Nanobody designs against a 2-amino-thiazoline-4-carboxylic acid hydrolase

The target was a 2-amino-thiazoline-4-carboxylic acid hydrolase from Alphaproteobacteria, possibly one domain of the full protein.

Target sequence: MNSDIPILHRREIEARVIQPIYKEMVEAFGKKAALEVLSRAIASDAIVHGKNCAETQEGKNDIAGFVELFKLWTAEEALTIDLLEETNHVLSFNVTRCRYAEMYDKMGISEIGAVLSCGRDGNFCKGYNPDLTLERSQTIMRGASFCDFRYQLIDEEEDFTEE

Starting binder, a 122-residue nanobody: QVQLQESGGGSVQAGGSLKLSCAASGRILIIILMGWFRQAPGQDREFVATIFINGLPVYADSVKGRFTISRDNAKNTGYLQMNSLKPEDTAVYYCAAIILLDLKKLKFKAYWGQGTQVTVSS

Backbone model:
Amino acid sequence: MNSDIPILHRREIEARVIQPIYKEMVEAFGKKAALEVLSRAIASDAIVHGKNCAETQEGKNDIAGFVELFKLWTAEEALTIDLLEETNHVLSFNVTRCRYAEMYDKMGISEIGAVLSCGRDGNFCKGYNPDLTLERSQTIMRGASFCDFRYQLIDEEEDFTEE
Amino acid sequence: QVQLQESGGGSVQAGGSLKLSCAASGRILIIILMGWFRQAPGQDREFVATIFINGLPVYADSVKGRFTISRDNAKNTGYLQMNSLKPEDTAVYYCAAIILLDLKKLKFKAYWGQGTQVTVSS
């Protein structure tokens, strides 16, 4: 795997360059347009990242494969996770501490932290495996006490021979 | 000292095409992002499309699939190919760019063009 650095480090490097660009976008375009452009760019990058991981990963792009990839996100205890369920079709956990949020706060860019990190999570799934979906109703980035990650692998399409 | 000059605007019938250009001139180190915004009379300026230095395009939903943004970094020029034009695309189109001014300080600044009129008739 070519991308072996912890994702927390990767996000810090990205944020250090994005911060001054974002400030200029806000000044020039206004906050609403700046956030819209940034959000779309990050979402697009996340989809590409998921596709690349799926293409380079050995084996199936399933729950077990995703859990292995996710270790890059949790490396160096970047997330404190409360595992609720892990099967071949379901992965559910809560994040009770998010060092990505703490990092963005220290940098003074908390307002775009959800865009830079949380906004990637569902889009990564789209790129990695279209049948892997994420539901999440709250995040620490947006003020909740925990993030409620609920992944489902919808791979049980019936093989119909009655046509 | 940096200036952006749009060209390629004009009048076209619905379903037609236009190609806008935005040429940047002056003391330019690196153009990080180029894009277009548009403003119809009595309305707020609206995001249309942007393209990052690495070629990543971003589009507003209202133009996705119909407009294509590109850039030629050697010429410091961005392009907006507008196909399948509709009357609601009628607006003044403004080019914008985020330009790196100082590599050591990571200082960026935004620049705007004067705008070019696009009119799409039924």

The site was a helical surface running from target Arg16 to Ser44, where nonpolar side chains lay among charged ones. Numbering is sequential along each chain and follows no antibody scheme. All structures and outcomes were computed, and none was confirmed by experiment. Each design was made from the best design so far and compared with it.

Design 1. With V58E + A96D, predicted binding went down. Binder Val58, in CDR2, had rested against target Arg40 and Ala41, and Ala96, in CDR3, against target Phe29. The variant could not be placed reliably. A glutamate might pair with arginine, but burying carboxylates against nonpolar groups is costly, which may explain the loss. Neither substitution was tested alone, and both were dropped.

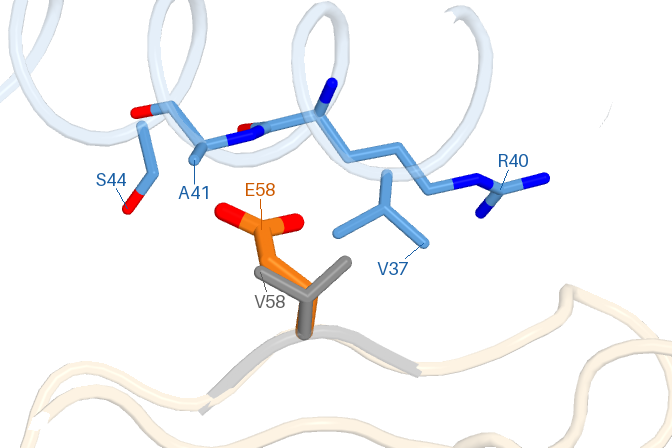
V58E laid onto the earlier pose near target Val37, Arg40, Ala41 and Ser44, with the old side chain gray, the new one orange and target residues blue. Throughout, dashed lines are the polar contacts of just the one model drawn; some don't hold up in repeat predictions, and the text doesn't count them.

Design 2. The A110S variant was expected to keep roughly the affinity of the best design so far. Binder Ala110, in CDR3, had hydrogen-bonded to target Glu24 through its backbone, something serine could also do. The variant's pose was uncertain, however, so the bond's survival was unknown. Alanine stayed.

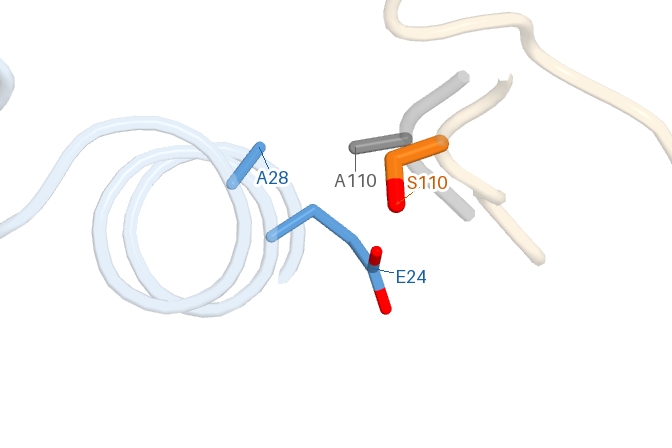
A110S beside target Glu24 and Ala28.

Design 3. The L56G variant was predicted to perform on par with the best design so far. Glycine gave up the contact between this CDR2 leucine and target Ala41. Binder Val58 also left Ala41, and Tyr59 lost its backbone hydrogen bond to target Arg40. Meanwhile, binder Phe52 reached target Val37 and binder Ile98 reached target Phe29, perhaps offsetting the losses. Leucine was retained.

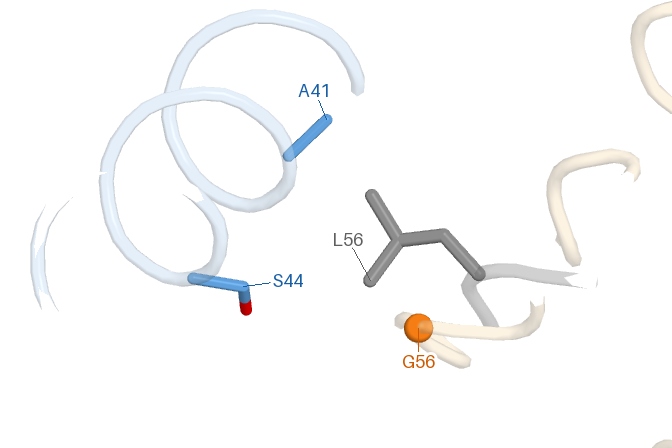
L56G beside target Ala41 and Ser44.

Design 4. The A110H substitution enhanced predicted affinity. Histidine kept the backbone hydrogen bond to target Glu24, added side-chain hydrogen bonding to it, and lay against target Glu27 and Ala28. Binder Phe52 also gained contact with target Val37. The imidazole ring probably suited this acidic patch because it could donate a hydrogen bond while covering surface that alanine could not reach. This became the best design so far.

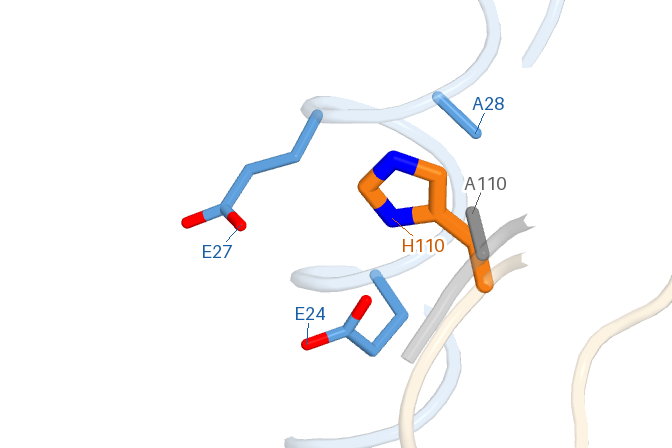
A110H beside target Glu24, Glu27 and Ala28.

Design 5. The binder bearing L29I was modelled to stick about as well as the best design so far. Neither side chain at this CDR1 position made lasting contact with the target, consistent with a neutral exchange. Elsewhere, binder Tyr59 lost its backbone hydrogen bond to target Arg40 at no evident cost. The substitution was not kept.

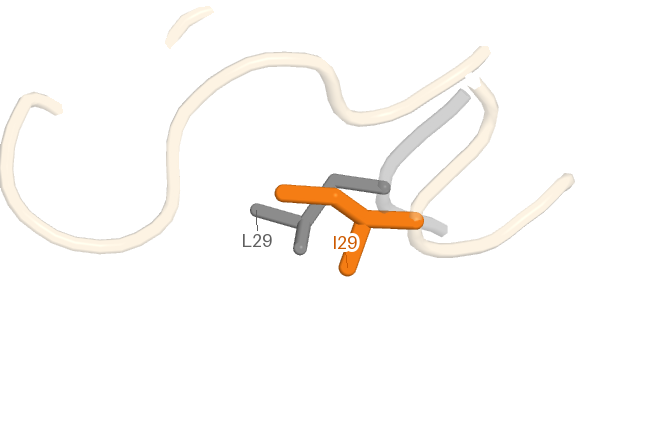
L29I, with no target residue near enough to be drawn.

Design 6. Engineering in I32L made the binder a looser partner in the prediction. Both isomers at this CDR1 position touched target Ile21, so the contacts did not explain the decline. Isoleucine's branching close to the backbone may have fitted the surface or supported the loop better. Ile32 remained.

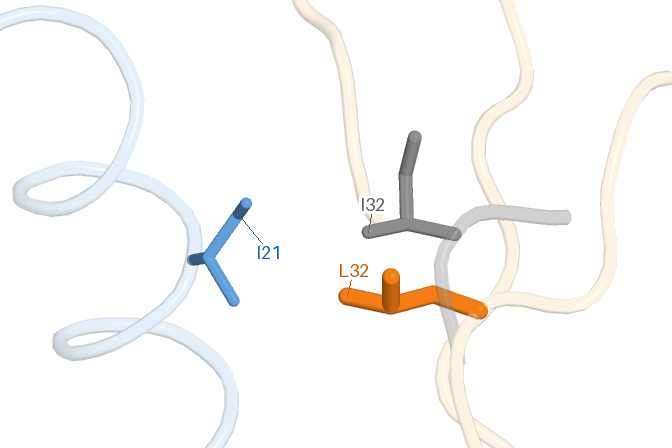
I32L beside target Ile21.

Design 7. With I98L + H110A, computed binding fell sharply. Binder Ile98, in CDR3, had sat against target Glu24 and Met25, next to the patch held by His110. No dependable pose emerged for the variant. Returning to alanine undid the gain of design 4 and probably accounted for some of the drop, while leucine's share could not be isolated. Both were discarded.

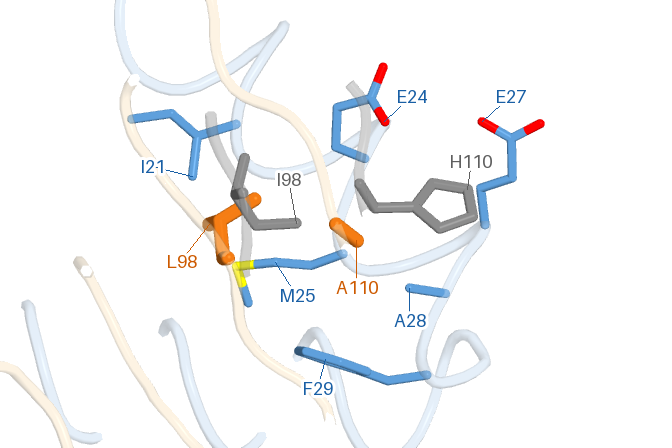
I98L + H110A near target Ile21, Glu24, Met25, Glu27, Ala28 and Phe29.

Design 8. The L33W + I98Y variant was expected to lose much of its affinity. Binder Leu33, in CDR1, had only grazed target Val37, whereas Ile98 had met target Glu24 and Met25. The variant's position on the target was unresolved. The large rings may have crowded a space suited to aliphatic side chains, though this design could not show which mattered. Neither was carried forward.

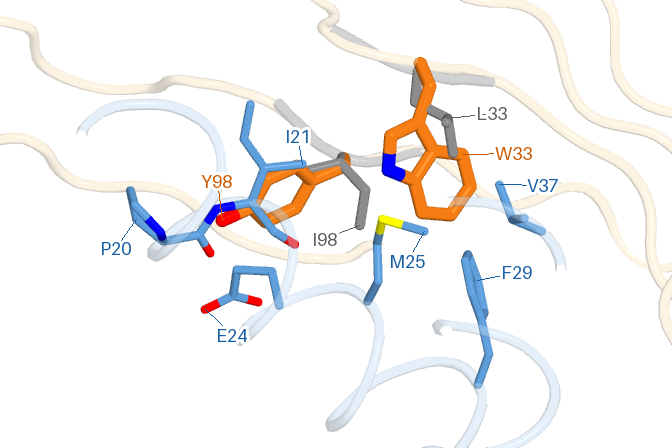
L33W + I98Y laid onto the earlier pose near target Pro20, Ile21, Glu24, Met25, Phe29 and Val37.

Design 9. The L56I variant performed about level with the best design so far in the modelling. Leucine by now touched target Ala41 and Ser44, and isoleucine did the same, while binder Leu33 gained contact with target Met25. Together with design 3, this suggested a tolerant position at the edge of the site. Leu56 was left in place.

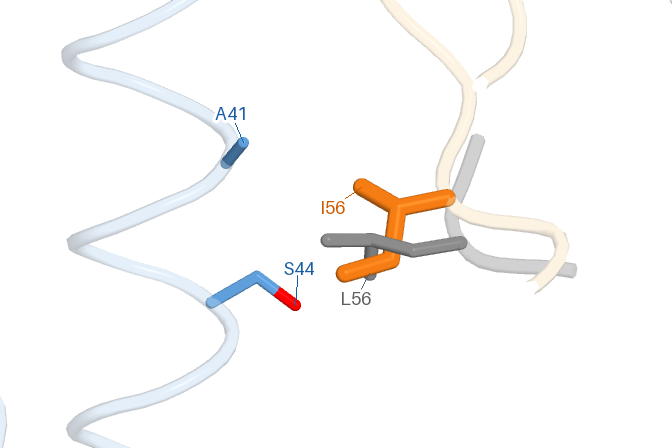
L56I beside target Ala41 and Ser44.

Design 10. The L33Y substitution greatly reduced predicted affinity. Binder Leu33 had merely brushed target Val37, yet tyrosine left the complex without a credible pose. The light contact evidently did not mean spare room: a rigid aromatic ring may have been too bulky here, as tryptophan may have been in design 8. Leucine stayed.

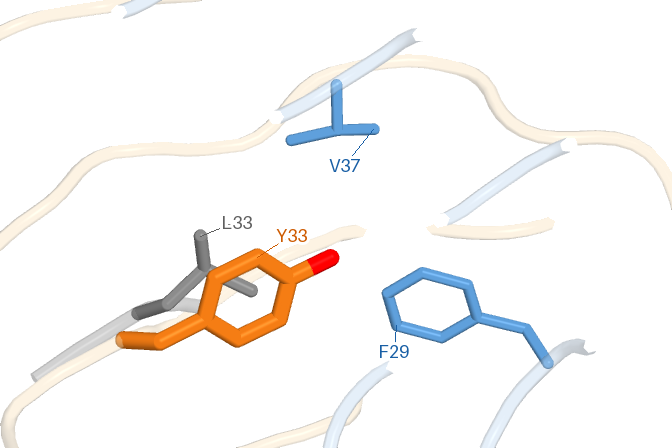
L33Y near target Phe29 and Val37.

Design 11. The binder bearing T50V was predicted to stick better than the best design so far. Threonine and valine at this CDR2 position both met target Val37, and binder Leu33 gained contact with target Met25. Valine has nearly threonine's shape, with a methyl in place of the hydroxyl, so it probably made a better neighbour for a nonpolar side chain that offered no hydrogen bond. Val50 was carried forward.

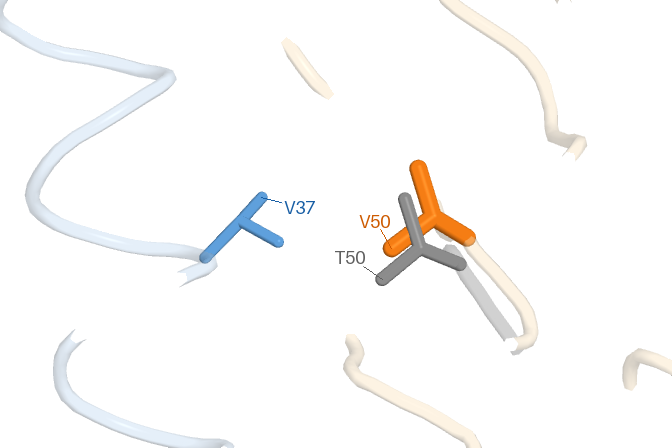
T50V beside target Val37.

Design 12. Introducing V58I + L101I gave the target a tighter partner in the prediction. Binder Ile58 leaned against target Arg40 as valine had, and its extra carbon may have covered more of the arginine's aliphatic stem. Position 101, in CDR3, had no persistent target contact before or after, but nearby binder Leu106 gained contact with target Pro20. Credit could not be divided between the substitutions, and both were kept.

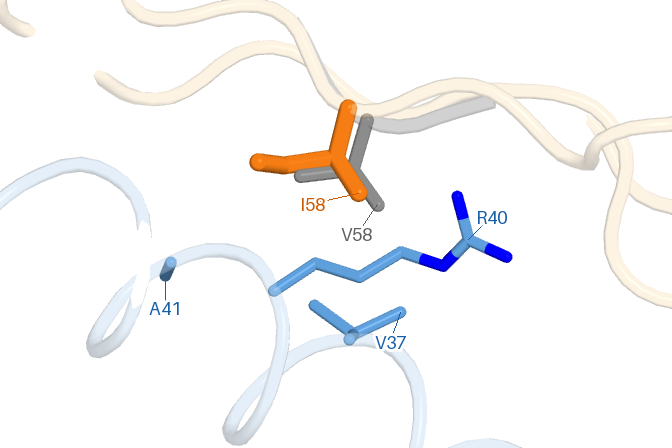
V58I beside target Val37, Arg40 and Ala41.

Design 13. With I98R, predicted binding dropped steeply. Binder Ile98 had been lodged against target Glu24 and Met25, and the arginine variant yielded no trustworthy pose. Although a salt bridge to Glu24 might have seemed possible, the position probably needed a compact nonpolar shape. That reading also fitted designs 7 and 8, where the other replacements came paired with second substitutions. Isoleucine was retained.

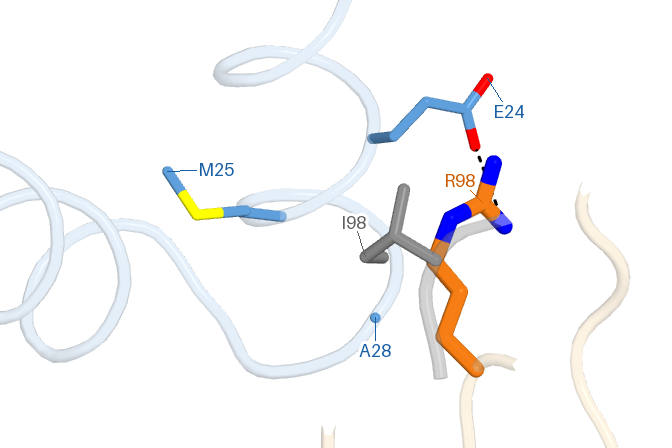
I98R near target Glu24, Met25 and Ala28.

Design 14. The V50T variant was expected to lose affinity. Restoring threonine to the binder weakened the contact with target Val37 to a glancing one. This mirrored design 11 in a later background and supported the inference that a hydroxyl was unwelcome against this nonpolar patch. Val50 stayed.

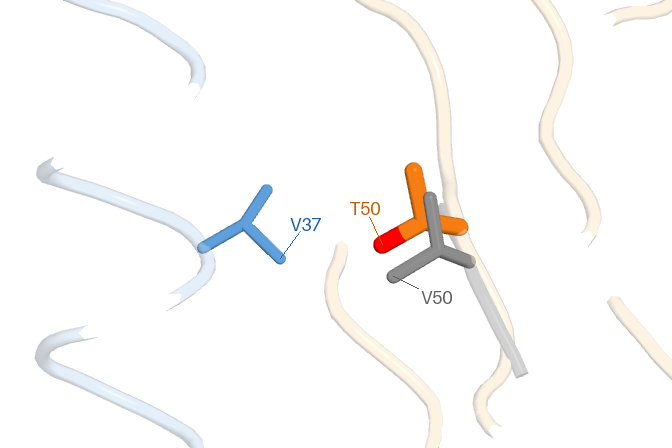
V50T beside target Val37.

Design 15. The L106G variant was computed to perform worse than the best design so far. Binder Leu106, in CDR3, had covered target Val17 and Pro20, and glycine held no stable contact with the target. Lost hydrophobic burial was the likely cause, perhaps compounded by a more flexible loop. Leucine was kept.

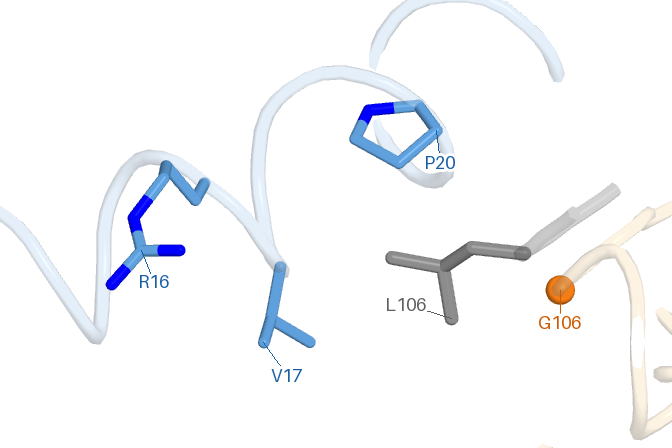
L106G near target Arg16, Val17 and Pro20.

Design 16. The Y59E + K104E substitutions raised predicted affinity. Binder Glu59, in CDR2, kept the backbone hydrogen bond that tyrosine had made to target Arg40, and position 104, in CDR3, made no regular target contact as either residue. The contacts therefore did not explain the gain. Added negative charge may have complemented target Arg40 or Arg16 at a distance, but neither substitution was isolated. Both were carried forward.

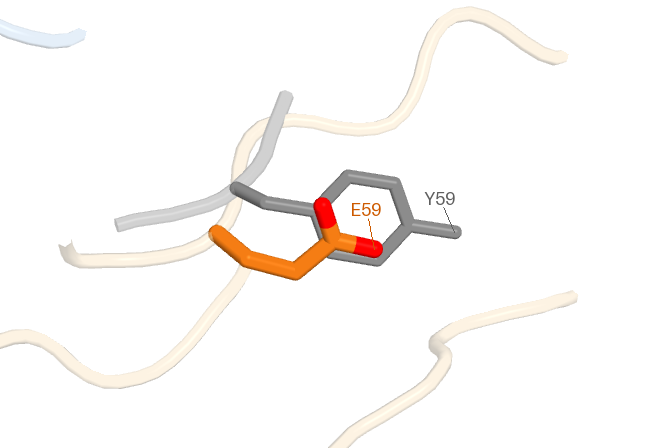
Y59E, with no target residue near enough to be drawn.

Design 17. The binder bearing L106N + H110Q was modelled to stick far worse than the best design so far, and its pose could not be established. Binder Leu106 had covered target Val17 and Pro20, a poor setting for polar asparagine. His110 had hydrogen-bonded to target Glu24 and lain against Glu24, Glu27 and Ala28. Glutamine can donate hydrogen bonds but lacks the ring. Either substitution could have contributed, and both were dropped.

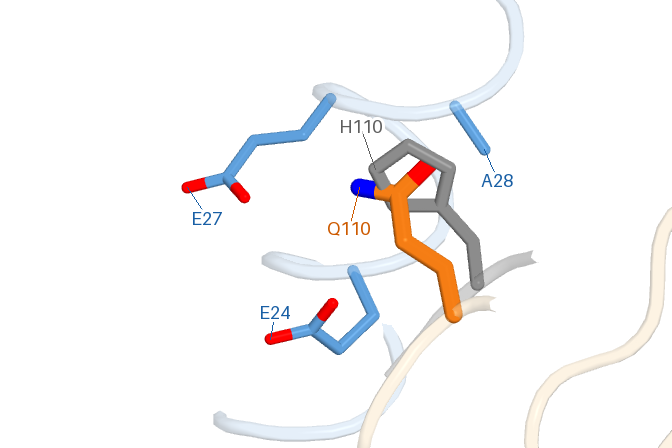
H110Q near target Glu24, Glu27 and Ala28.

The best design overall was design 16, carrying T50V + V58I + Y59E + L101I + K104E + A110H. Its predicted binding was far better than that of the starting nanobody, and its interface was modelled with confidence.

Final sequence: QVQLQESGGGSVQAGGSLKLSCAASGRILIIILMGWFRQAPGQDREFVAVIFINGLPIEADSVKGRFTISRDNAKNTGYLQMNSLKPEDTAVYYCAAIILIDLEKLKFKHYWGQGTQVTVSS

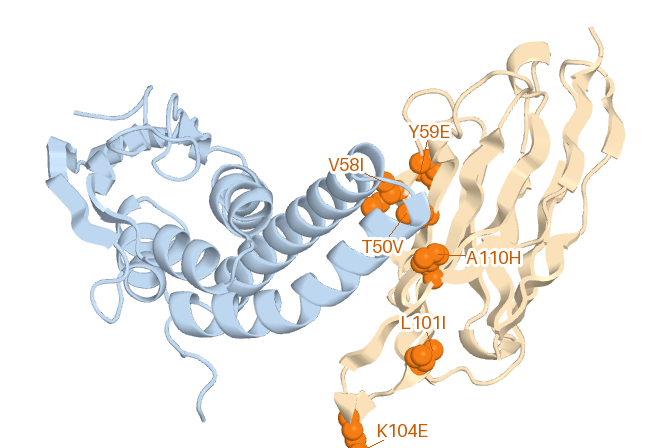
The whole final complex, with the target pale blue, the binder pale orange and the side chains that differ from the start as orange spheres.

For this target, the predictions favored a largely nonpolar binding face with well-placed hydrogen bonds. In CDR3, they favored binder His110 against target Glu24, Glu27 and Ala28, the compact Ile98 against Glu24 and Met25, and the hydrophobic Leu106 over Val17 and Pro20. In CDR1, binder Ile32 suited target Ile21, and Leu33 suited Met25. In CDR2, nonpolar Val50 suited target Val37. Binder Ile58 covered target Val37, Arg40 and Ala41, and Glu59 held Arg40 through its backbone, though each of these arrived as part of a pair.

Binder aromatics, never varied, completed the modelled interface: Phe37 and Trp112 on target Phe29, Phe47 on Glu36 and Val37, Phe52 on Val37 and Ala41, and Phe108 on Pro20, Ile21 and Glu24. Binder positions 29 and 56 tolerated the substitutions tried. Binder Lys64 sat near the like-charged target Arg40, a possible liability that went untested.

The predictions disfavored tyrosine at binder position 33, leucine at 32, threonine at 50, arginine at 98 and glycine at 106, with paired evidence against acids at 58 and 96 and against giving up His110. Above all, they favored keeping closely fitted aliphatic side chains on the nonpolar patches, even where a nearby target charge seemed to invite a salt bridge.